Target: Bgt-20924-3, from *Blumeria graminis* f. sp. *tritici*.

Target sequence: MSSTQLVDNNIKSAILQLVPEELYHIIEALPTAFQMWNAIAAYYQPNSEVYVNGLIKEFWSLNFESGADVDECATELTKLQSKIASLDPSKRPSDLSKRNCLLDHFETECNGFHNGAVSFMKLNSHVSFFEAVNLIRDSQRNYLKYNQKAVANFANSRKDMTMKICSFCGRNNHTHETCFE

Starting binder sequence: MDEIEDYFIAESENGAVLGLRAGDRVYYLFRTPEGIRVVDGINNPPLIEAYEEAKREEIDFEEFMERVLRLAS

Structure prediction before any mutation:
């Protein structure tokens, strides 16, 4: 365990000794002492500029994995937007900003469906966040159909590294034909 | 990388303080009979100075708390 991790663990323990036990459910599972501090500061000063600015940074730095469920991603952004708004309405990320953040995360799926789609939608302020979610979902659906066709053509190509179960040995990294070799 | 690099804790019968250091920032959490008080000392050299003094020597909790709260106001 590094010296940085040891200091962090000691601070977490100190925080838990100092705060009322009724706050433990908020902070005890947080990964770092600084996150625990921010949660405590927000609890006792819920309009703290430091805490709200941290949430804004988190909103803009959210990164979803490729192929992530767009509805779950939209929910996460909406939760952060709502939390920021409840603490400081003047700092609420706009629905347009939320939309553009989501479009950036799904750029591959959207542009793979229509070249330049993300840039075009960002210029069109009349496309709502909800409409963008639907467009991304449709783009993902088309992307998966294309991927399913590639998987279905797998038996003809024999070049894919896709997951397969070998009928001979039961392993998932080759086919029956490759198992003989 | 490391956000919090150092800390101290001081306790008395009437309360406790946790001081945190991250570069040119200091943070204080005070437990008092009246409740929890928090101080965020961004760009406040007197609060950094108070932190360094508390690291070097024993402090009187009530005197230190009054000093920090005054410096933060």
């Amino acid at each position: 365990m590094s010296s940085t991790q040891l200091v962090d663990n000691n601070i977490k323990s100190a925080i838990l000794q100092l705060v009322p036990e009724e706050l433990y459910h908020i902070i005890e599972a947080l990964p770092t002492a600084f996150q625990m501090w921010n949660a405590i500061a927000a609890y006792y000063q819920p309009n703290s500029e430091v805490y709200v600015n941290g949430l804004i940074k988190e909103f803009w730095s959210l990164n979803f994995e490729s192929g992530a469920d767009v509805d779950e991603c939209a929910t996460e952004l909406t939760k952060l937007q709502s939390k920021i708004a409840s603490l400081d309405p003047s700092k609420r990320p706009s629905d347009l900003s939320k939309r553009n953040c989501l479009l950036d995360h799904f750029e591959t799926e959207c542009n793979g469906f229509h070249n330049g789609a993300v840039s075009f939608m960002k210029l069109n302020s009349h496309v709502s966040f909800f409409e963008a979610v639907n467009l991304i979902r449709d783009s993902q659906r088309n992307y998966l159909k294309y991927n399913q066709k590639a998987v279905a053509n797998f038996a003809n190509s024999r070049k894919d590294m896709t997951m397969k179960i070998c009928s001979f040995c039961g392993r998932n990294n080759h086919t029956h034909e490759t198992c003989f070799e | 990388m490391d956000e919090i690099e150092d800390y101290f804790i001081a306790e008395s019968e009437n309360g406790a303080v946790l001081g945190l250091r991250a570069g040119d920032r200091v943070y204080y959490l005070f437990r008092t009979p009246e409740g929890i008080r928090v101080v965020d000392g961004i760009n406040n050299p007197p609060l950094i100075e108070a932190y360094e003094e508390a690291k070097r020597e024993e402090i009187d909790f009530e005197e230190f708390m009054e000093r920090v709260l005054r410096l933060a106001s």

Every structure here, and every gain, loss or level result, is a computer estimate rather than a laboratory measurement.

How does I4D alter the way the binder recognises the target?

Prediction: Recognition worsens. Residue 4 lies in the loop leading into the binder's first strand. In the starting design, which is the first working design, Ile4 rests against the target's Ile11 and Phe34. With Asp4 the model no longer settles on a pose it can trust, so no new contacts can be read. A likely reason is that a negative charge is poorly suited to a spot lined by hydrophobic side chains. Ile4 stays.

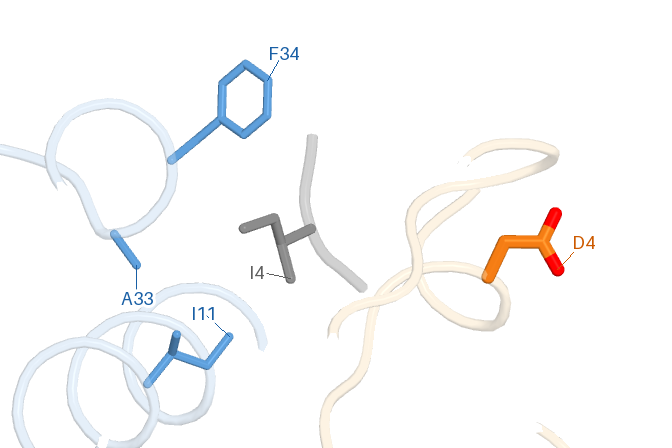
I4D, with the old side chain in gray, the new one in orange and the target's Ile11, Ala33 and Phe34 in blue, the mutant laid onto the earlier design's pose. Each close-up shows one of several predicted models, with close polar atoms joined by dashes; the discussion ignores those that don't recur across predictions.

Give me a call on I4L: keep, cut, or indifferent?

Prediction: Keep; binding improves, and by a large margin. Leu4 holds on to the target's Ile11 and Phe34 and adds Ala33. At the edge of the interface, the binder's Asp40 gains a hydrogen bond with the target's Ser86, Ile42 meets Ser82 and Asn43 meets Lys79, while Val38 lets go of Gln45. Leucine is as hydrophobic as isoleucine but differently branched, and that shape probably fills this pocket better. Leu4 is now part of the working design.

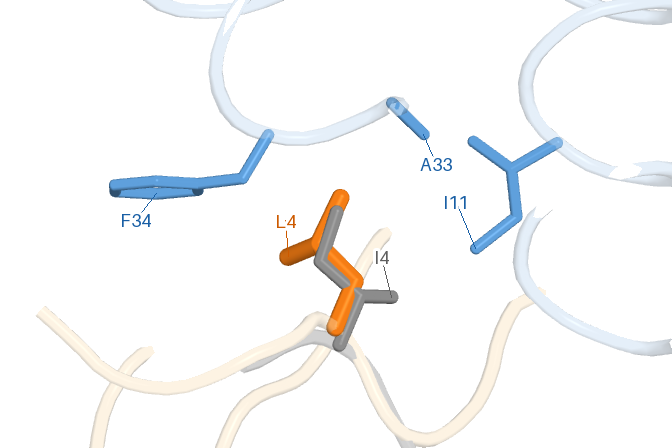
I4L beside the target's Ile11, Ala33 and Phe34, with the old binder laid onto the new pose.

True or false: E3K would boost the binder's affinity for the target.

Prediction: False; affinity stays level. Residue 3 is in the same loop, and in the working design Glu3 only grazes the target's Thr4. Lys3 makes a fuller contact with Thr4, but the three edge contacts made by Asp40, Ile42 and Asn43 disappear. Thr4 is uncharged, so swapping a negative charge for a positive one probably matters little to it. The mutation is not carried forward.

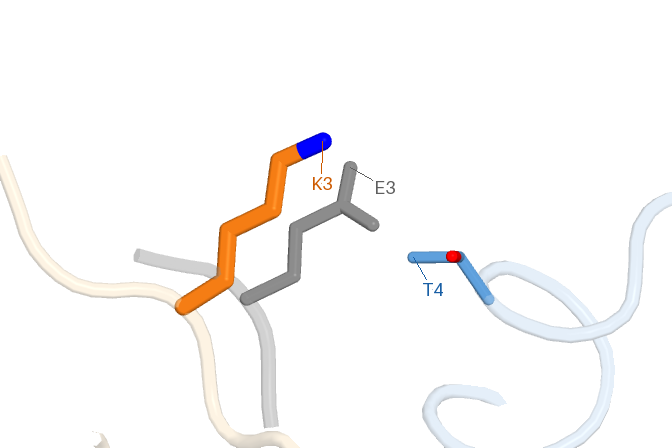
E3K beside the target's Thr4.

How does Y7I alter the way the binder recognises the target?

Prediction: Recognition worsens, and badly. Tyr7, on the first strand, lies against the target's Asn10 and Ile11. Ile7 keeps Ile11 but loses Asn10, and the edge contacts from Asp40, Ile42 and Asn43 go too. Isoleucine is smaller than tyrosine and has neither its aromatic ring nor its hydroxyl group, so it probably cannot cover both target residues. The working design keeps Tyr7.

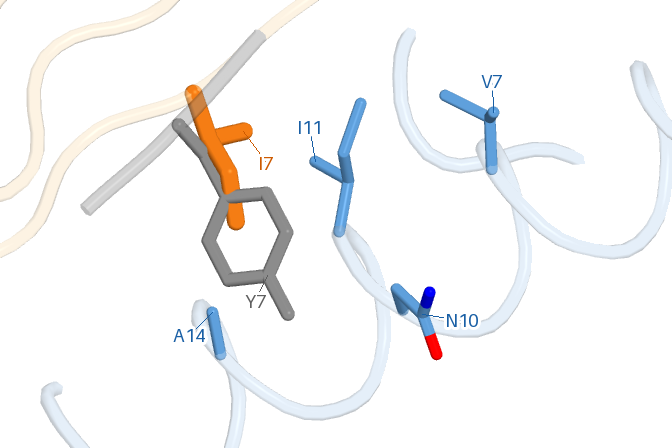
Y7I beside the target's Val7, Asn10, Ile11 and Ala14.

Give me a call on I9T: keep, cut, or indifferent?

Prediction: Indifferent; binding is flat. Residue 9 is further along the first strand. Ile9 touches the target's Ala14 in the starting design, but in the working design it has no lasting contact with the target. Thr9 just brushes Ala14. Elsewhere Val38 regains Gln45, while the edge contacts from Asp40, Ile42 and Asn43 are lost. With so little resting on this side chain, a smaller and more polar one probably costs little. Ile9 remains.

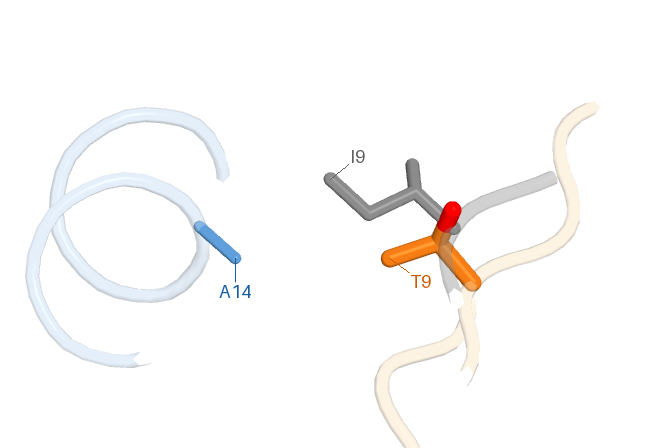
I9T beside the target's Ala14.

True or false: Y27Q would boost the binder's affinity for the target.

Prediction: False; affinity goes down, and steeply. Tyr27, on the third strand, sits against two aromatic residues of the target, Phe34 and Trp37. Gln27 still reaches Trp37 but loses Phe34, and the edge contacts of Asp40, Ile42 and Asn43 vanish as well. Glutamine is polar and has no ring, which probably makes it a poor partner for an aromatic patch. Tyr27 stays in the working design.

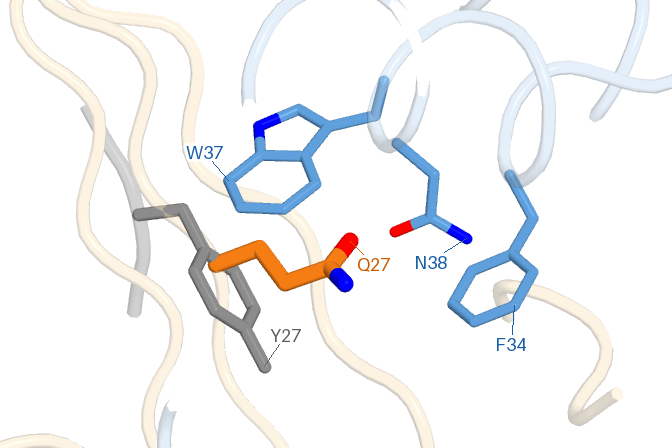
Y27Q beside the target's Phe34, Trp37 and Asn38.

How does E5D alter the way the binder recognises the target?

Prediction: Recognition is unchanged. Glu5, at the start of the first strand, only skims the target's Val7, and Asp5 does the same. The surroundings rearrange: Tyr7 gains Ala14 and Asp40 trades its hydrogen bond with Ser86 for one with Trp37, while Leu29 loses Ile40 and Ile42 loses Ser82. The mutation shortens the side chain but keeps its charge, and with so slight a contact that probably makes little difference. Glu5 is retained.

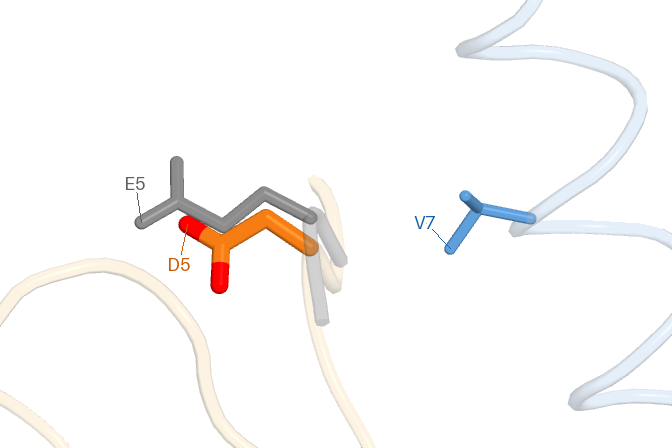
E5D beside the target's Val7.

Give me a call on R25D made together with N44W: keep, cut, or indifferent?

Prediction: Cut; binding worsens. Arg25, on the third strand, lightly touches the target's Ser82, and Asp25 lightly touches Lys79 instead. Residue 44, in a loop, has no lasting contact either as Asn or as Trp. The pose shifts, however: Tyr7 gains Ala14 and Asp40 bonds to Trp37 rather than Ser86, but Leu29 loses both Leu18 and Ile40. That loss of hydrophobic contact may contribute to the drop. Because the two mutations come as a pair, neither can be singled out for blame, and neither enters the working design.

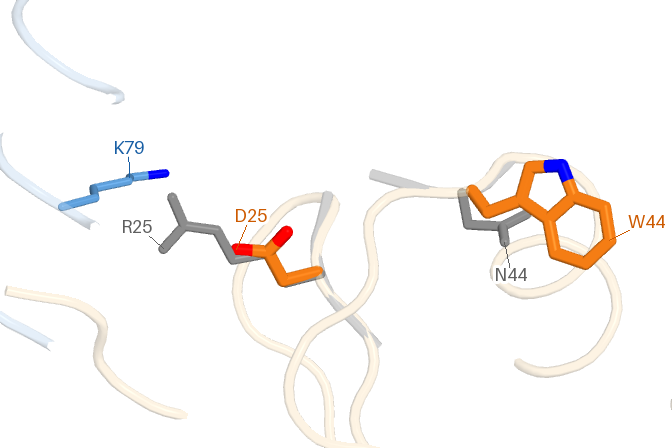
R25D and N44W, with the target's Lys79 drawn and the old binder laid onto the new pose.

True or false: L29F would boost the binder's affinity for the target.

Prediction: False; affinity goes down by a large amount. Leu29, on the third strand, nestles among the target's Leu18, Trp37 and Ile40. With Phe29 the model finds no pose it can stand behind, so the fate of those contacts is unknown. Phenylalanine is hydrophobic too, so greasiness alone is not enough here; its bulkier ring is probably too large for the space. Leu29 holds its place.

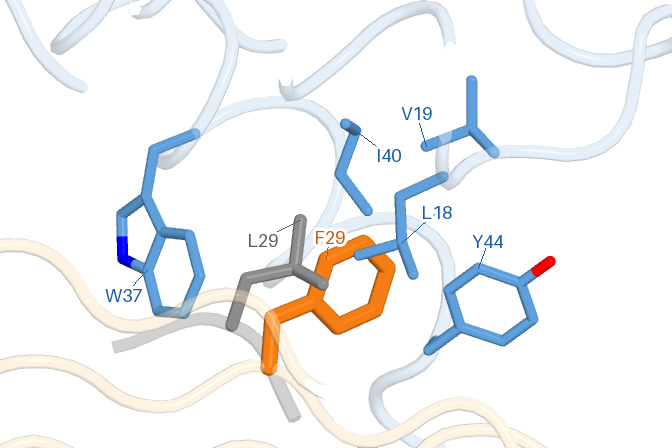
L29F beside the target's Leu18, Val19, Trp37, Ile40 and Tyr44.

How does D6L alter the way the binder recognises the target?

Prediction: Recognition worsens sharply. Asp6, on the first strand, makes only light contact with the target's Val7 and Ile11. Leucine might look like a natural companion for two hydrophobic residues, yet the mutant gives no dependable pose. The earlier contacts are too slight to explain so large a fall. What is certain is that a charged side chain gives way to a greasy one, and the binder seems not to tolerate that here. Asp6 stays.

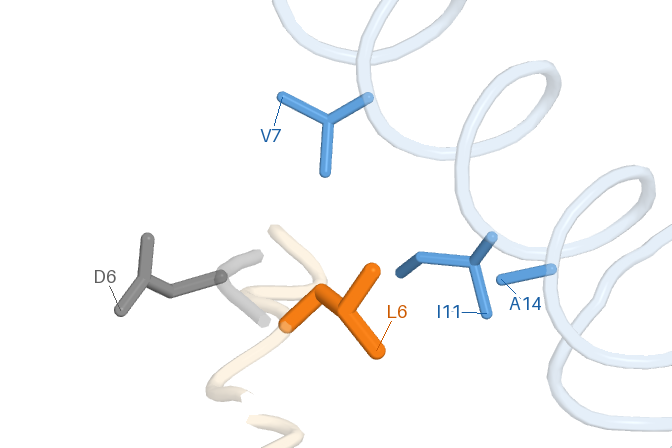
D6L beside the target's Val7, Ile11 and Ala14, with the mutant laid onto the earlier design's pose.

Give me a call on D2L: keep, cut, or indifferent?

Prediction: Indifferent; binding is flat. Asp2, near the start of the chain, merely grazes the target's Phe34, whereas Leu2 rests firmly against it. Val38 also picks up Gln45, but Asp40, Ile42 and Asn43 give up their edge contacts. Leu4 and Tyr27 already cover Phe34, so another hydrophobic neighbour probably adds little. The working design keeps Asp2.

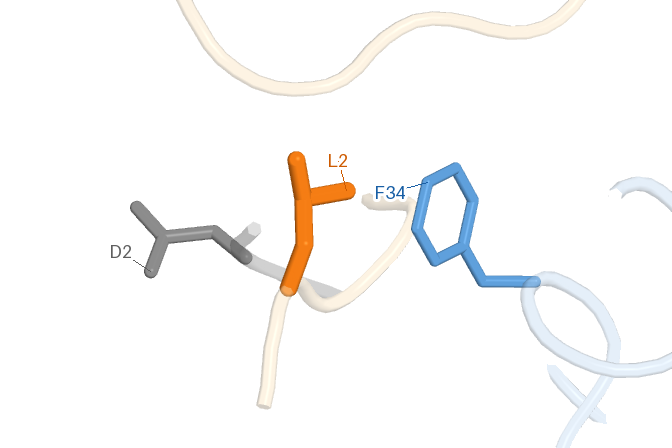
D2L beside the target's Phe34.

True or false: Y7L would boost the binder's affinity for the target.

Prediction: False; affinity goes down, again by a wide margin. As with Ile7, Leu7 keeps the target's Ile11 and loses Asn10. Asp40 also drops its bond with Ser86, and Ile42 its contact with Ser82. Two aliphatic side chains of different shape now fail at this position, so the trouble is probably the loss of tyrosine's larger, aromatic and partly polar side chain rather than the choice of replacement. Tyr7 remains.

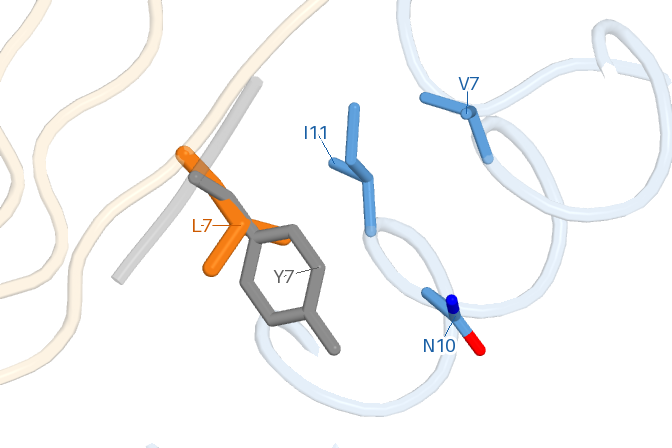
Y7L beside the target's Val7, Asn10 and Ile11.

How does N43L alter the way the binder recognises the target?

Prediction: Recognition is unchanged. Asn43 sits in a loop at the interface's edge, where its side chain hydrogen-bonds to the backbone of the target's Thr75 and also lies against Lys79. Leu43 has neither contact and just brushes Ser86. Around it, Tyr7 gains Ala14 and Asp40 switches from Ser86 to Trp37, while Leu29 loses Ile40 and Ile42 loses Ser82. Leucine cannot replace the side-chain hydrogen bond, yet the estimate holds level, so that bond probably contributes little. Asn43 is kept.

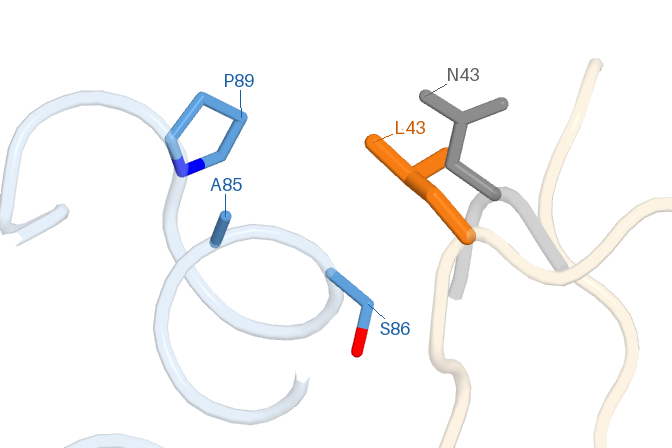
N43L beside the target's Ala85, Ser86 and Pro89, with the old binder laid onto the new pose.

Give me a call on E5Q: keep, cut, or indifferent?

Prediction: Indifferent; binding is flat. Gln5 skims the target's Val7 just as Glu5 does. The pose shifts somewhat, and the edge contacts of Asp40, Ile42 and Asn43 are lost. This mutation removes the charge while nearly preserving the size, whereas E5D shortens the side chain and preserves the charge. Since neither moves the estimate, the position probably has little say in binding. Glu5 stays.

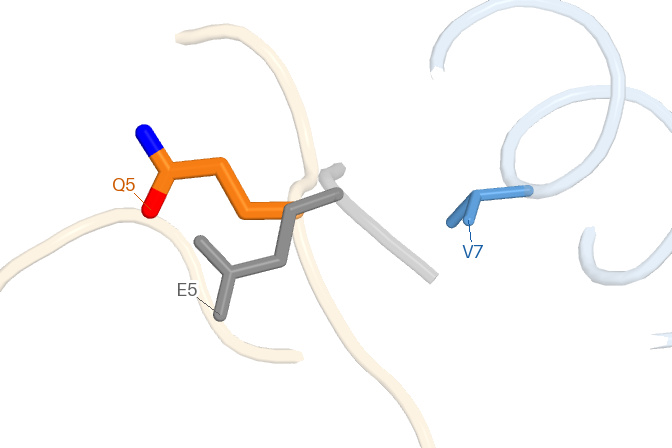
E5Q beside the target's Val7.

True or false: I42L would boost the binder's affinity for the target.

Prediction: False; affinity stays level. Ile42, in the same edge loop as Asn43, leans on the target's Ser82 and Lys83. Leu42 has no lasting contact with the target, and the links from Asp40 to Ser86 and from Asn43 to Lys79 go as well. Ser82 is polar and Lys83 charged, so a hydrophobic side chain probably gains little from them in the first place. Ile42 remains in the working design.

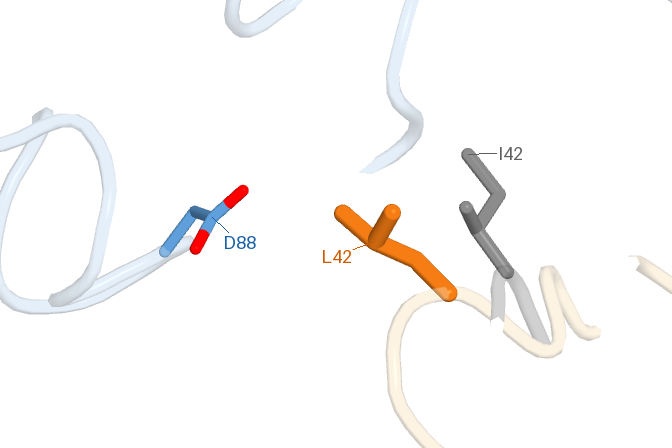
I42L beside the target's Asp88, with the old binder laid onto the new pose.

How does L18I alter the way the binder recognises the target?

Prediction: Recognition worsens. Leu18, on the second strand, touches the target's Ala14, Ile15 and Leu18, and Ile18 touches the same three. The only listed loss is Asn43's contact with Lys79, which also disappears in several mutants that hold level. The contacts therefore don't account for the drop. Leucine and isoleucine match in size and greasiness, so the difference may lie in how their branches fit. The binder's Leu18 stays.

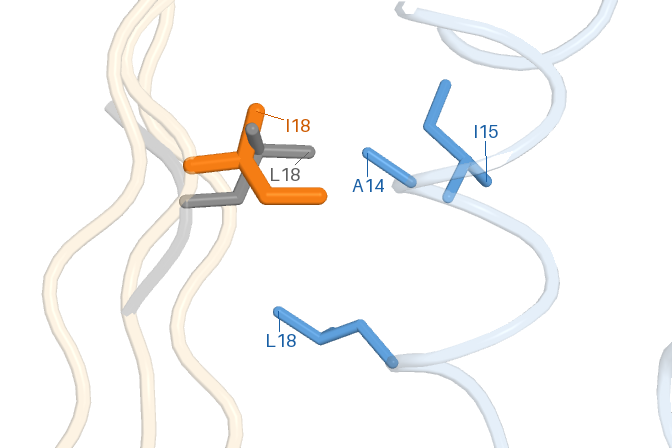
L18I beside the target's Ala14, Ile15 and Leu18.

Give me a call on L29I: keep, cut, or indifferent?

Prediction: Keep; binding improves. Ile29 meets the same target residues as Leu29: Leu18, Trp37 and Ile40. The pose shifts, and the edge contacts of Asp40, Ile42 and Asn43 are lost, so the list of contacts doesn't explain the gain. Isoleucine adds no bulk, unlike phenylalanine at this position, and its different branching may simply fit better. The working design now carries Ile29 along with Leu4.

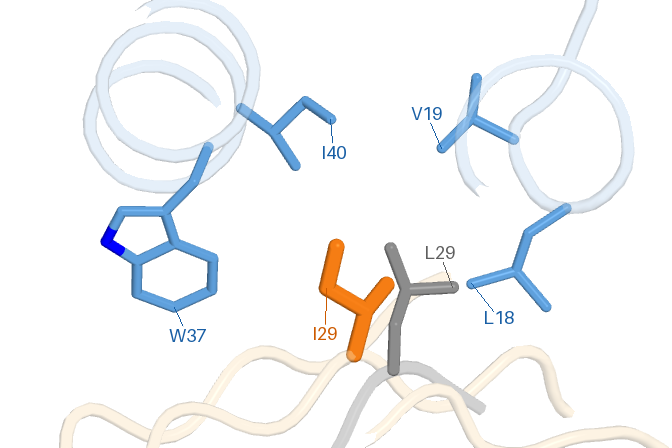
L29I beside the target's Leu18, Val19, Trp37 and Ile40.

True or false: E3L made together with A22M would boost the binder's affinity for the target.

Prediction: True, affinity goes up. In the loop, Glu3 only grazes the target's Thr4, while Leu3 settles against both Thr4 and Thr32. On the second strand, Ala22 has no lasting contact, while Met22 reaches Phe34. Both mutations replace a side chain that does little with a hydrophobic one that touches the target, which probably helps. They are made as a pair, so the gain can't be divided between them. Both join the working design.

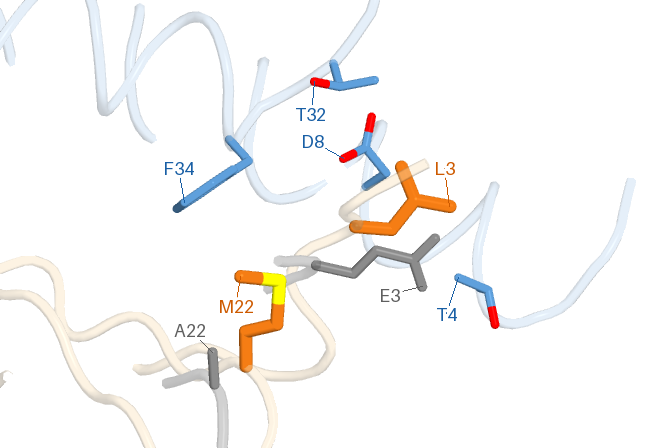
E3L and A22M beside the target's Thr4, Asp8, Thr32 and Phe34.

Which design comes out on top overall? It is this last working design, which carries E3L, I4L, A22M and L29I. It is predicted to bind far better than the starting design, and its modelled interface is a confident one.

Final binder sequence: MDLLEDYFIAESENGAVLGLRMGDRVYYIFRTPEGIRVVDGINNPPLIEAYEEAKREEIDFEEFMERVLRLAS

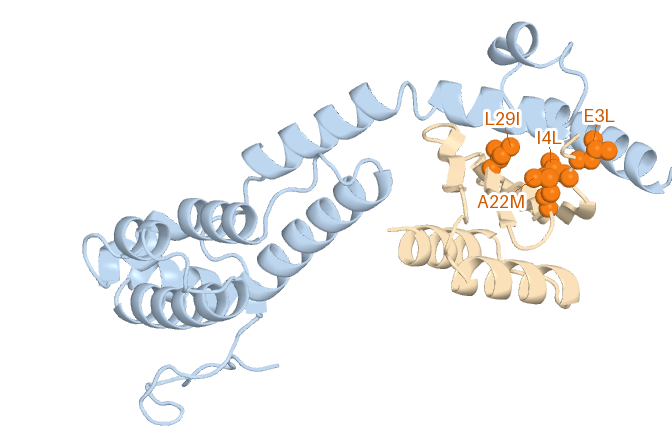
The whole final complex, with the target in pale blue, the binder in pale orange and the side chains that differ from the start as orange spheres.

What does this target want from a binder? The predictions favor a mostly hydrophobic face set against the target's helices, with Ile11, Ala14, Leu18, Phe34 and Trp37 at its heart. Position 4 favors leucine, which does better than isoleucine and far better than aspartate. Positions 7 and 27 favor tyrosine: Ile and Leu both fail badly at 7, and Gln does at 27. Position 18 favors leucine over isoleucine, while position 29 favors isoleucine over leucine and rejects phenylalanine. Similar side chains are therefore not interchangeable, and each position needs its own test.

Around that core, Leu3 and Met22 extend the hydrophobic contact, though they are supported only as a pair, and Lys at position 3 brings no gain. In the final model, Leu20 touches Ile11 and Trp37, Ile36 touches Pro20 and Tyr44, and Val38 touches Trp37, Ala41, Tyr44 and Gln45. The side chain of Arg31 hydrogen-bonds to the backbone of the target's Gln17 and Leu18. These four look useful, but no mutant tests them.

The predictions advise against a charge at position 4, extra bulk at position 29, and the loss of the tyrosines. They also favor leaving Asp6 alone, even though its contacts don't show why. Changes at positions 2, 5, 9, 42 and 43 leave the estimate level, so a new contact there, or a lost one, is a weak guide to binding.